Side-chain preferences of a nanobody modelled against a DUF2490 protein

A loop proline, cradled by a tyrosine, a leucine and a phenylalanine of the nanobody, is the most distinctive residue of this site on the DUF2490 domain-containing protein from Methylotenera. All structures and binding effects described here are computed predictions that only experiments could confirm.

Target sequence: MIVWYVLKNTLLINAVLLSVITNAYAETIEDGRAWLNLTLTGALPAENWRWYAELQPRLREEGSHLDQVLLRPAIYYNLTKQSSVWAGYAHVITHPAGKSAFDEHRLWQQYLYQFSPVGDLAIQSRTRLEQRFIENSDDTGYKLRQMFRVMMPSGIDSRLSWVLYDEYFINLNQTDYGAQKGFDQNRAFVGANWTITPQAKFEFGYLNQHVKTKHADLVNHVLSSTFNFSF

Starting nanobody sequence: QLQLVESGGGLVQPGGSLRLSCEASGFTLSNYIMYWYRQAPGKQRELVAFIVGDGEADYADSVKGRFTISRDNAKNTVYLQMNSLRPEDTAIYYCAKDRDNFRGGEQYWGKGTPVTVSS

Structure prediction before any mutation:
């Protein structure tokens, strides 16, 4: 009896250790990417109601090939000076290397919260729930996204602010198109925001995108450029 | 608790002058772009002037040469000096600051101060 327990526990411990060691050395695939984002916002006729639209082409392989195009319209309501609730749609066309392009459709709901400032440090939380429908798939993917964004004045020029954000993606279910329940990806951004005019802003920086897969993880080094226009 | 409080509006004759003030609290004014807007009855709110942290300023064409935006960092206050006033300058004048959020374009506004230019 004691010999059996010792043998069984020894075999189990060695299996767990080998499993952990093997997973810790999983390969990563790295790429250089460019994301260009155009965002538009404006008031709706009803008080506190606003509209939003986003167009985002994404390039892969050091900017040599189209990877994705996203079109993302929404409406939102400002609940308070610090908070808003959003409902939107997205159409995503993905151009994978060596495969046919495919369509994805998303419905999404979002809560945006601006914390009270700490000095001149502005902190924002964005919580988003997505329902993803992929071409030729029967399963709906449910994805939760959480972002924290920090903006602070540069102290050099009042048109210039520093920006840092981090965003986590979690799959709430497994799907027939390959989504795995649990952690999906992380995005970390560092950059700058420049005010061109009162209605036009430009944000530019480095985004590190880490995507977990069944095989090798993907690590994308992204140059991200965003033009924001307000009407 | 960010606040913008405008003052200095009133009734003035054509060709006269007024100085508007906007006292800011809850942020360091010199770190941000500060704006003056105006809204005449039945019209859209329009940009009048803005000032950046180092004192660089810009103006709408309709007020260039007549209006001057300035600030006093020690008082955390921005000013609009309005000279050679015309009846078409009649409006409610608002001080503004950009809202710090990810999508840009939204602004914090003061309550406004009315200016009437009338003979």
């Amino acid at each position: 009896m004691i010999v059996w327990y010792v043998l069984k526990n020894t075999l189990l411990i060695n299996a767990v250790l080998l499993s952990v060691i093997t997973n810790a050395y999983a390969e990563t695939i790295e790429d250089g990417r460019a994301w260009l984002n155009l965002t538009l916002t404006g008031a709706l006729p009803a008080e506190n109601w606003r509209w939003y639209a986003e167009l985002q082409p994404r390039l892969r392989e050091e900017g040599s090939h189209l990877d994705q195009v996203l079109l993302r319209p929404a409406i939102y309501y400002n609940l308070t000076k610090q908070s808003s609730v959003w409902a939107g749609y997205a159409h995503v066309i993905t151009h994978p290397a060596g495969k046919s392009a495919f369509d994805e459709h998303r419905l999404w709901q979002q809560y945006l919260y601006q914390f009270s400032p700490v000095g001149d440090l502005a902190i924002q939380s964005r919580t988003r729930l997505e329902q993803r429908f992929i071409e030729n798939s029967d399963d709906t993917g449910y994805k939760l996204r959480q972002m924290f964004r920090v903006m602070m004045p540069s102290g050099i020029d009042s048109r210039l602010s520093w920006v840092l954000y981090d965003e986590y993606f979690i799959n709430l279910n497994q799907t027939d198109y390959g989504a795995q329940k649990g952690f999906d990806q992380n995005r970390a951004f560092v950059g700058a925001n420049w005010t061109i005019t009162p209605q036009a802003k430009f944000e530019f920086g480095y985004l590190n995108q880490h995507v977990k897969t069944k095989h090798a993880d993907l690590v994308n080094h992204v140059l991200s450029s965003t033009f924001n226009f307000s009407f | 608790q960010l606040q913008l409080v405008e003052s200095g509006g009133g009734l003035v004759q054509p060709g006269g002058s007024l100085r508007l003030s906007c006292e800011a609290s809850g942020f360091t004014l010199s770190n941000y772009i500060m704006y003056w807007y105006r809204q005449a009855p039945g019209k859209q709110r329009e940009l009048v002037a803005f000032i950046v942290g180092d004192g660089e300023a810009d103006y709408a064409d309709s007020v260039k040469g007549r209006f001057t935006i300035s600030r006093d960092n020690a008082k955390n206050t921005v000013y609009l000096q309005m000279n050679s006033l015309r009846p078409e300058d009649t409006a409610i004048y608002y001080c503004a600051k950009d809202r710090d959020n990810f999508r840009g374009g939204e602004q914090y506004w003061g309550k406004g101060t009315p200016v009437t230019v009338s003979s």

Numbering is sequential along each chain, without an antibody scheme, and every change is made in the binder. Initially, binder Tyr35, Leu47 and Phe50 surround that proline, target Pro198. CDR1 meets target Asp120 and Pro153, CDR2 meets target Ser158 and Arg159, and CDR3 lies across the strands, where binder Asp98 forms a salt bridge with target Lys201.

1. The changes p.Phe102Trp and p.Arg103Gly leave the ranking about the same, so the starting design stays. The larger ring only grazes target Leu112, on which phenylalanine rests, and glycine gives up arginine's faint contacts. A new salt bridge between binder Asp100 and target Arg149 may offset these losses.

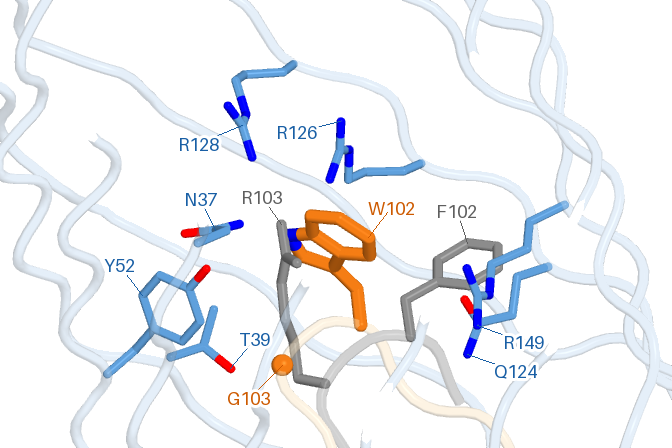
The changes p.Phe102Trp and p.Arg103Gly, with old side chains gray, new ones orange, and target residues including Thr39, Gln124 and Arg149 blue. In every panel, a dashed line is a polar contact in that particular model; the text goes by what most predictions agree on, which may be fewer bonds.

2. With p.Arg103Pro and p.Gly104Pro, the design ranks far better and becomes the best design so far. Whereas Gly104 merely brushes target Thr41, Pro104 nestles against target Gln199, Ala200, Lys201, Asn228 and Phe229, and its backbone hydrogen-bonds to Ser230. Binder Pro103 sits more firmly on target Thr41 than arginine does. The rings probably add buried surface while stiffening the loop.

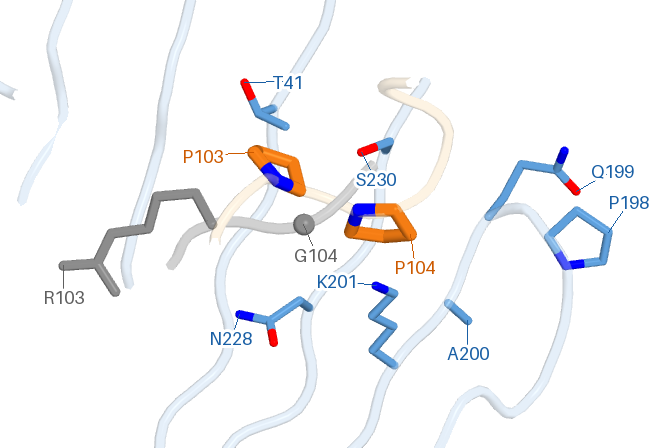
The changes p.Arg103Pro and p.Gly104Pro beside target Thr41, Gln199, Lys201 and Asn228.

3. Together, p.Phe27Tyr and p.Gly105Glu are predicted to impair binding severely and are dropped. Binder Tyr27 reaches target Pro117, but Glu105 finds no lasting partner, glycine's backbone hydrogen bond to target Pro198 disappears, and the nanobody shifts. The loop may have little room for a side chain at 105.

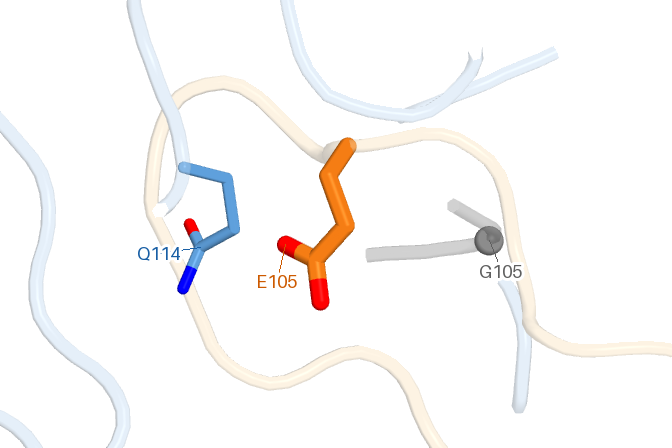
The change p.Gly105Glu near target Gln114, with the old binder laid onto the new pose.

4. The pair p.Asp100Leu and p.Pro103Arg ranks level with the best design so far, which stands. Leucine trades aspartate's contacts with target Gln114 and Ala122 for a place against Met151 and Met152, plausible partners for a hydrocarbon side chain. Arginine replaces proline's packing against target Thr41 with glancing contacts, and binder Thr28 and Asn31 lose their hydrogen bonds to target Asp120.

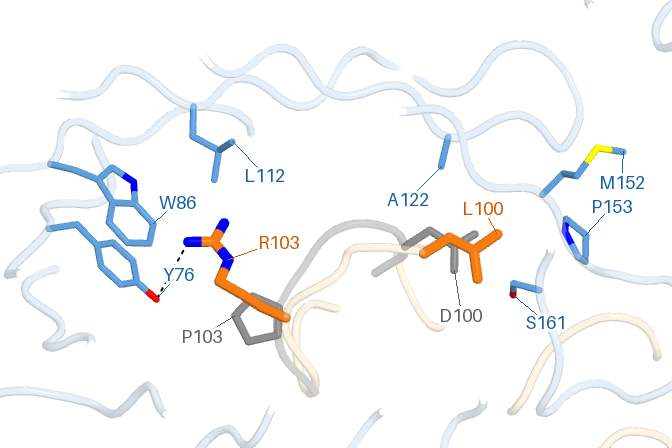
The changes p.Asp100Leu and p.Pro103Arg with target Tyr76, Trp86, Leu112 and Met152.

5. A design carrying p.Tyr32His and p.Asp100Trp underperforms by a wide margin in silico and is set aside. Histidine loses tyrosine's hydrogen bond to the backbone of target Asp120 and its close fit against Asp120 and Pro153. Tryptophan leaves target Ala122 and Met151 for Gln82, Ser83 and Gln114, while binder Asn101 loses hydrogen bonds. Either change could be responsible.

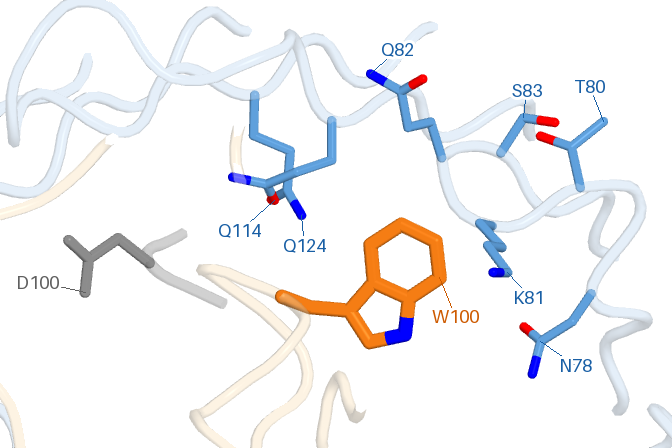
The change p.Asp100Trp near target Gln82, Ser83 and Gln114, with the old binder overlaid on the new pose.

6. Combining p.Pro104Thr with p.Gly105Ala is predicted to be highly damaging, and neither is kept. The pose moves: Thr104 lies against target Trp86 and Leu112, having left proline's niche, and Ala105 lacks glycine's backbone bond to target Pro198. A rigid proline followed by a flexible glycine may give the loop a shape that this pair cannot reproduce.

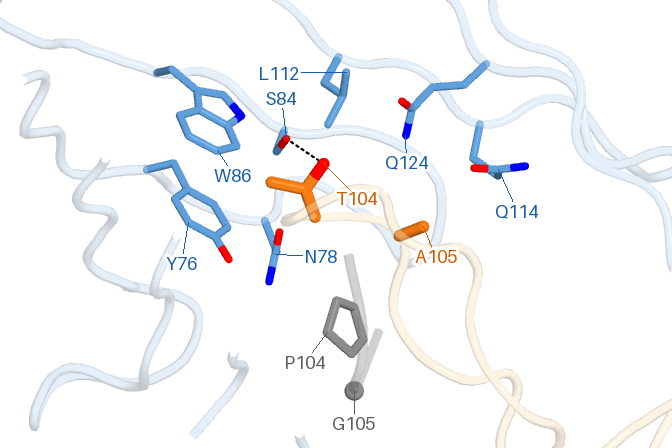
The changes p.Pro104Thr and p.Gly105Ala near target Trp86, Leu112 and Gln124, with the old binder laid onto the new pose.

7. The changes p.Asp100Leu and p.Asn101Thr are predicted to be tolerated, without displacing the best design so far. Leucine settles against target Met151, Met152 and Pro153. Threonine touches target Gln114 and Gln124 but forfeits asparagine's hydrogen bonds to them and to Ala122 and Arg149. Added nonpolar contact may balance the polar losses.

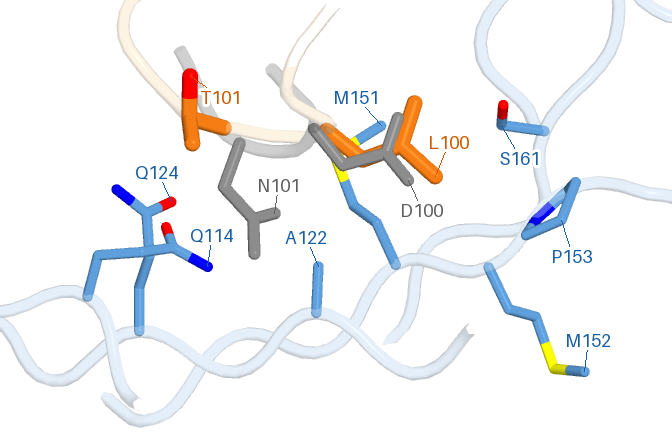
The changes p.Asp100Leu and p.Asn101Thr beside target Gln114, Gln124, Met151 and Met152.

8. With p.Tyr32Phe, p.Val52Leu, p.Asp100Leu and p.Pro103Arg, the nanobody is predicted to bind better, and all four are carried forward. Phe32 stays against target Asp120 and Pro153 without tyrosine's hydrogen bond. Leu52, like valine, lies along target Arg159, although binder Glu56 loses its salt bridge there. Leu100 meets the target methionines, and Arg103 rests on target Trp86. Since these last two changes are neutral in trial 4, the gain seems to need position 32, 52 or both.

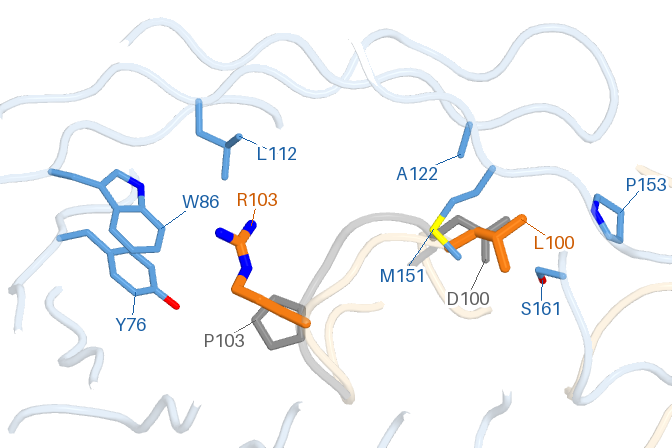
The changes p.Asp100Leu and p.Pro103Arg among target Trp86, Leu112, Met151 and Pro153.

9. The set p.Leu29Phe, p.Asn101Thr and p.Gln107Tyr is predicted to improve binding and is adopted. Thr101 keeps asparagine's contact with target Gln124 and its backbone bond to Lys201, but loses the bond to Gln114. Tyr107 gains only a light touch on target Pro198, and neither residue at 29 steadily meets the target. These contacts do not explain the gain.

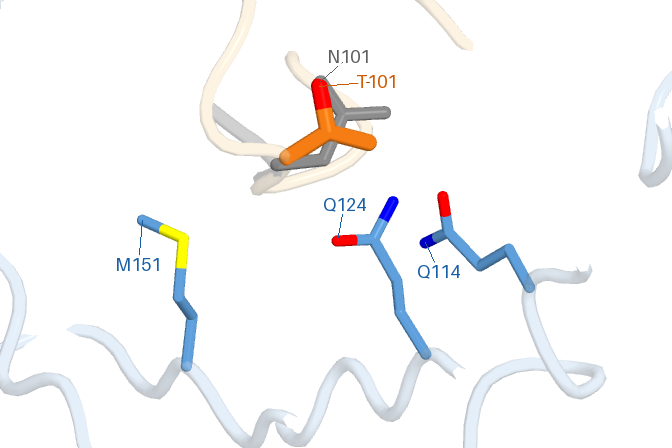
The change p.Asn101Thr with target Gln114, Gln124 and Met151.

10. Introducing p.Ile33Thr, p.Gly53His and p.Tyr107Ile makes the design rank worse, so none is retained. Threonine exchanges isoleucine's packing against target Ser158, Arg159 and Thr195 for a hydrogen bond to Ser158. Histidine adds bonds to target Ile156 and Ser158, while Ile107 loses touch with target Pro198. The extra hydrogen bonds, which compete with water, may not repay the lost packing.

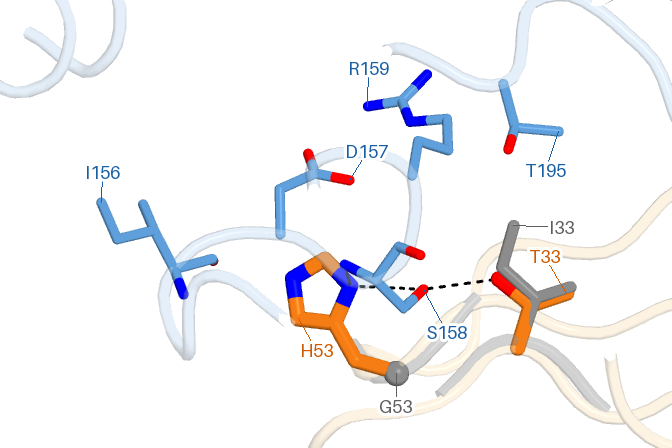
The changes p.Ile33Thr and p.Gly53His beside target Ile156, Ser158, Arg159 and Thr195.

11. The pair p.Arg99Leu and p.Tyr108Thr is predicted to be neutral and is not adopted. Leucine loses arginine's hydrogen bond to the backbone of target Lys81 but preserves the main-chain bond to Gln114. Threonine gives up tyrosine's contact with target Pro117. Both lost contacts appear dispensable.

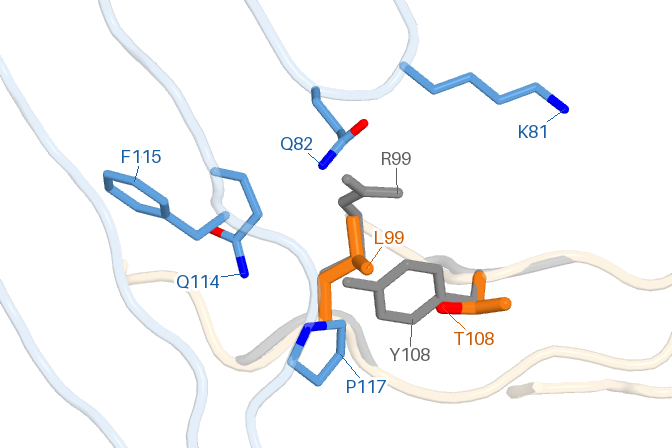
The changes p.Arg99Leu and p.Tyr108Thr near target Lys81, Gln114 and Pro117.

12. With p.Gly53His, p.Leu100Tyr and p.Phe102Ile, the ranking hardly moves, and the best design so far remains. His53 adds bonds to target Ser158, Tyr100 extends beyond the methionines to target Pro153 and Ser161, and Ile102 fits against target Arg149, Glu203 and Asn228. Binder Gly105, however, loses its bond to target Pro198. Histidine's acceptance here hints that the decline in trial 10 stems from position 33 or 107.

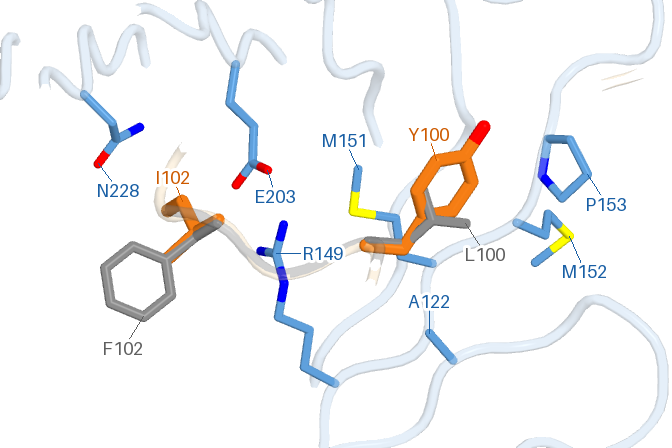
The changes p.Leu100Tyr and p.Phe102Ile with target Arg149, Met151, Pro153 and Glu203.

13. The combination p.Leu100Asp, p.Thr101Asn, p.Phe102Trp and p.Arg103Gly underperforms in silico and is discarded. Aspartate loses leucine's contact with target Met152, tryptophan leaves target Asn228 for the region around Gln82, and glycine removes arginine's light contacts. Asn101 gains hydrogen bonds to target Ala122, Gln124 and Arg149 but loses the backbone bond to Lys201. The loop appears less favorably seated, though no single change can be blamed.

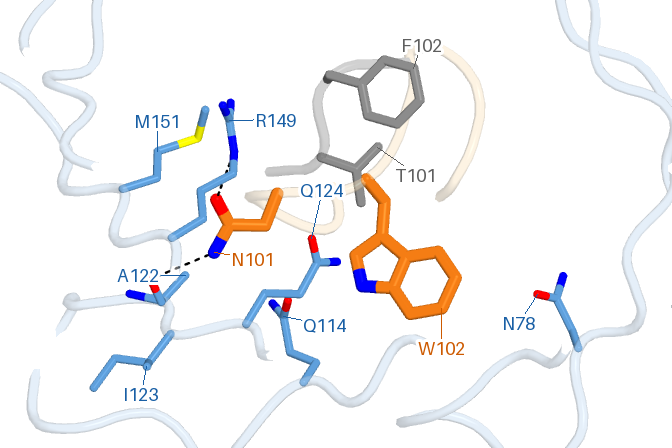
The changes p.Thr101Asn and p.Phe102Trp near target Gln114, Gln124 and Arg149, with the old binder overlaid on the new pose.

14. A design with p.Leu52Tyr, p.Thr101Asn and p.Phe102Tyr is predicted to bind about as well as the best design so far, which is retained. Binder Tyr52 takes over leucine's contact with target Arg159, and Asn101 regains a hydrogen bond to target Gln114. Tyr102 loses the backbone bond to target Asn228 and only skims the surface, so gains and losses may cancel.

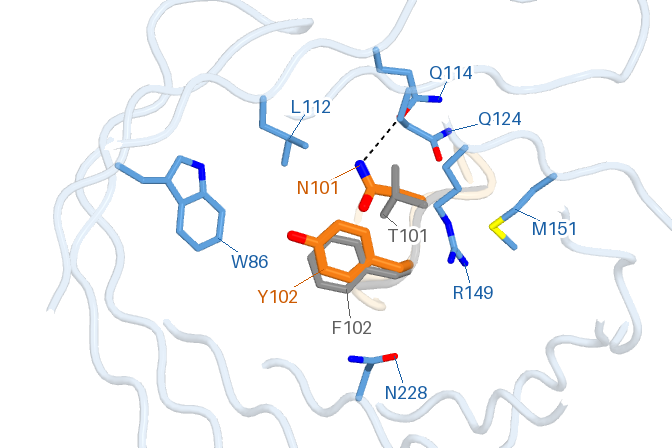
The changes p.Thr101Asn and p.Phe102Tyr among target Trp86, Gln114, Arg149 and Asn228.

15. The changes p.Phe32Tyr and p.Phe102Tyr rank on a par with the best design so far and are not carried forward. Tyr32 adds a hydrogen bond to target Asp120 while keeping the ring's contacts, and Tyr102 retains the backbone bond to target Asn228. The added hydroxyl groups seem to matter little.

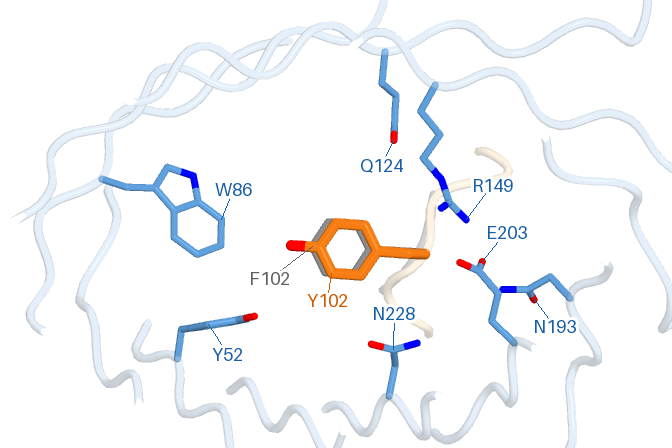
The change p.Phe102Tyr beside target Trp86, Arg149, Glu203 and Asn228.

The best design overall comes from trial 9. It ranks far better than the start, has a confidently predicted interface, and carries p.Leu29Phe, p.Tyr32Phe, p.Val52Leu, p.Asp100Leu, p.Asn101Thr, p.Gly104Pro and p.Gln107Tyr.

Final nanobody sequence: QLQLVESGGGLVQPGGSLRLSCEASGFTFSNFIMYWYRQAPGKQRELVAFILGDGEADYADSVKGRFTISRDNAKNTVYLQMNSLRPEDTAIYYCAKDRLTFRPGEYYWGKGTPVTVSS

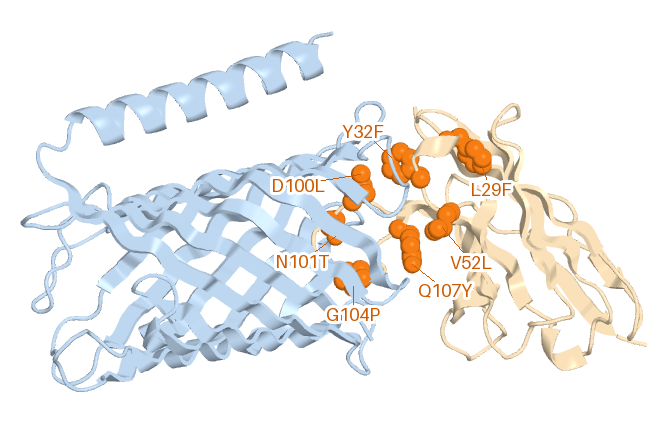
The whole final complex, with the target pale blue, the binder pale orange, and side chains that differ from the start as orange spheres.

Above all, the predictions favor binder Pro104 followed by Gly105, with the ring set against target Gln199 to Lys201 and Asn228 to Ser230, and the glycine backbone bonded to target Pro198. Neither is varied alone, but the large gain that accompanies Pro104 survives the removal of Pro103. Binder Tyr35, Leu47 and Phe50 around target Pro198, and binder Asp98 opposite target Lys201, also carry the modelled interface, although no alternatives are tested.

Elsewhere, the predictions favor phenylalanine or tyrosine at binder position 32 against target Asp120 and Pro153, with isoleucine at 33 and leucine or tyrosine at 52 along target Arg159. Leucine or tyrosine at 100 suits target Met151 and Met152, without a clear advantage over aspartate. Binder positions 99, 101 to 103 and 108 each accept more than one side chain. The changes to avoid, judged from combinations, are replacing Pro104 or Gly105, placing histidine at 32 with tryptophan at 100, and giving up nonpolar packing at 33 for a hydrogen bond.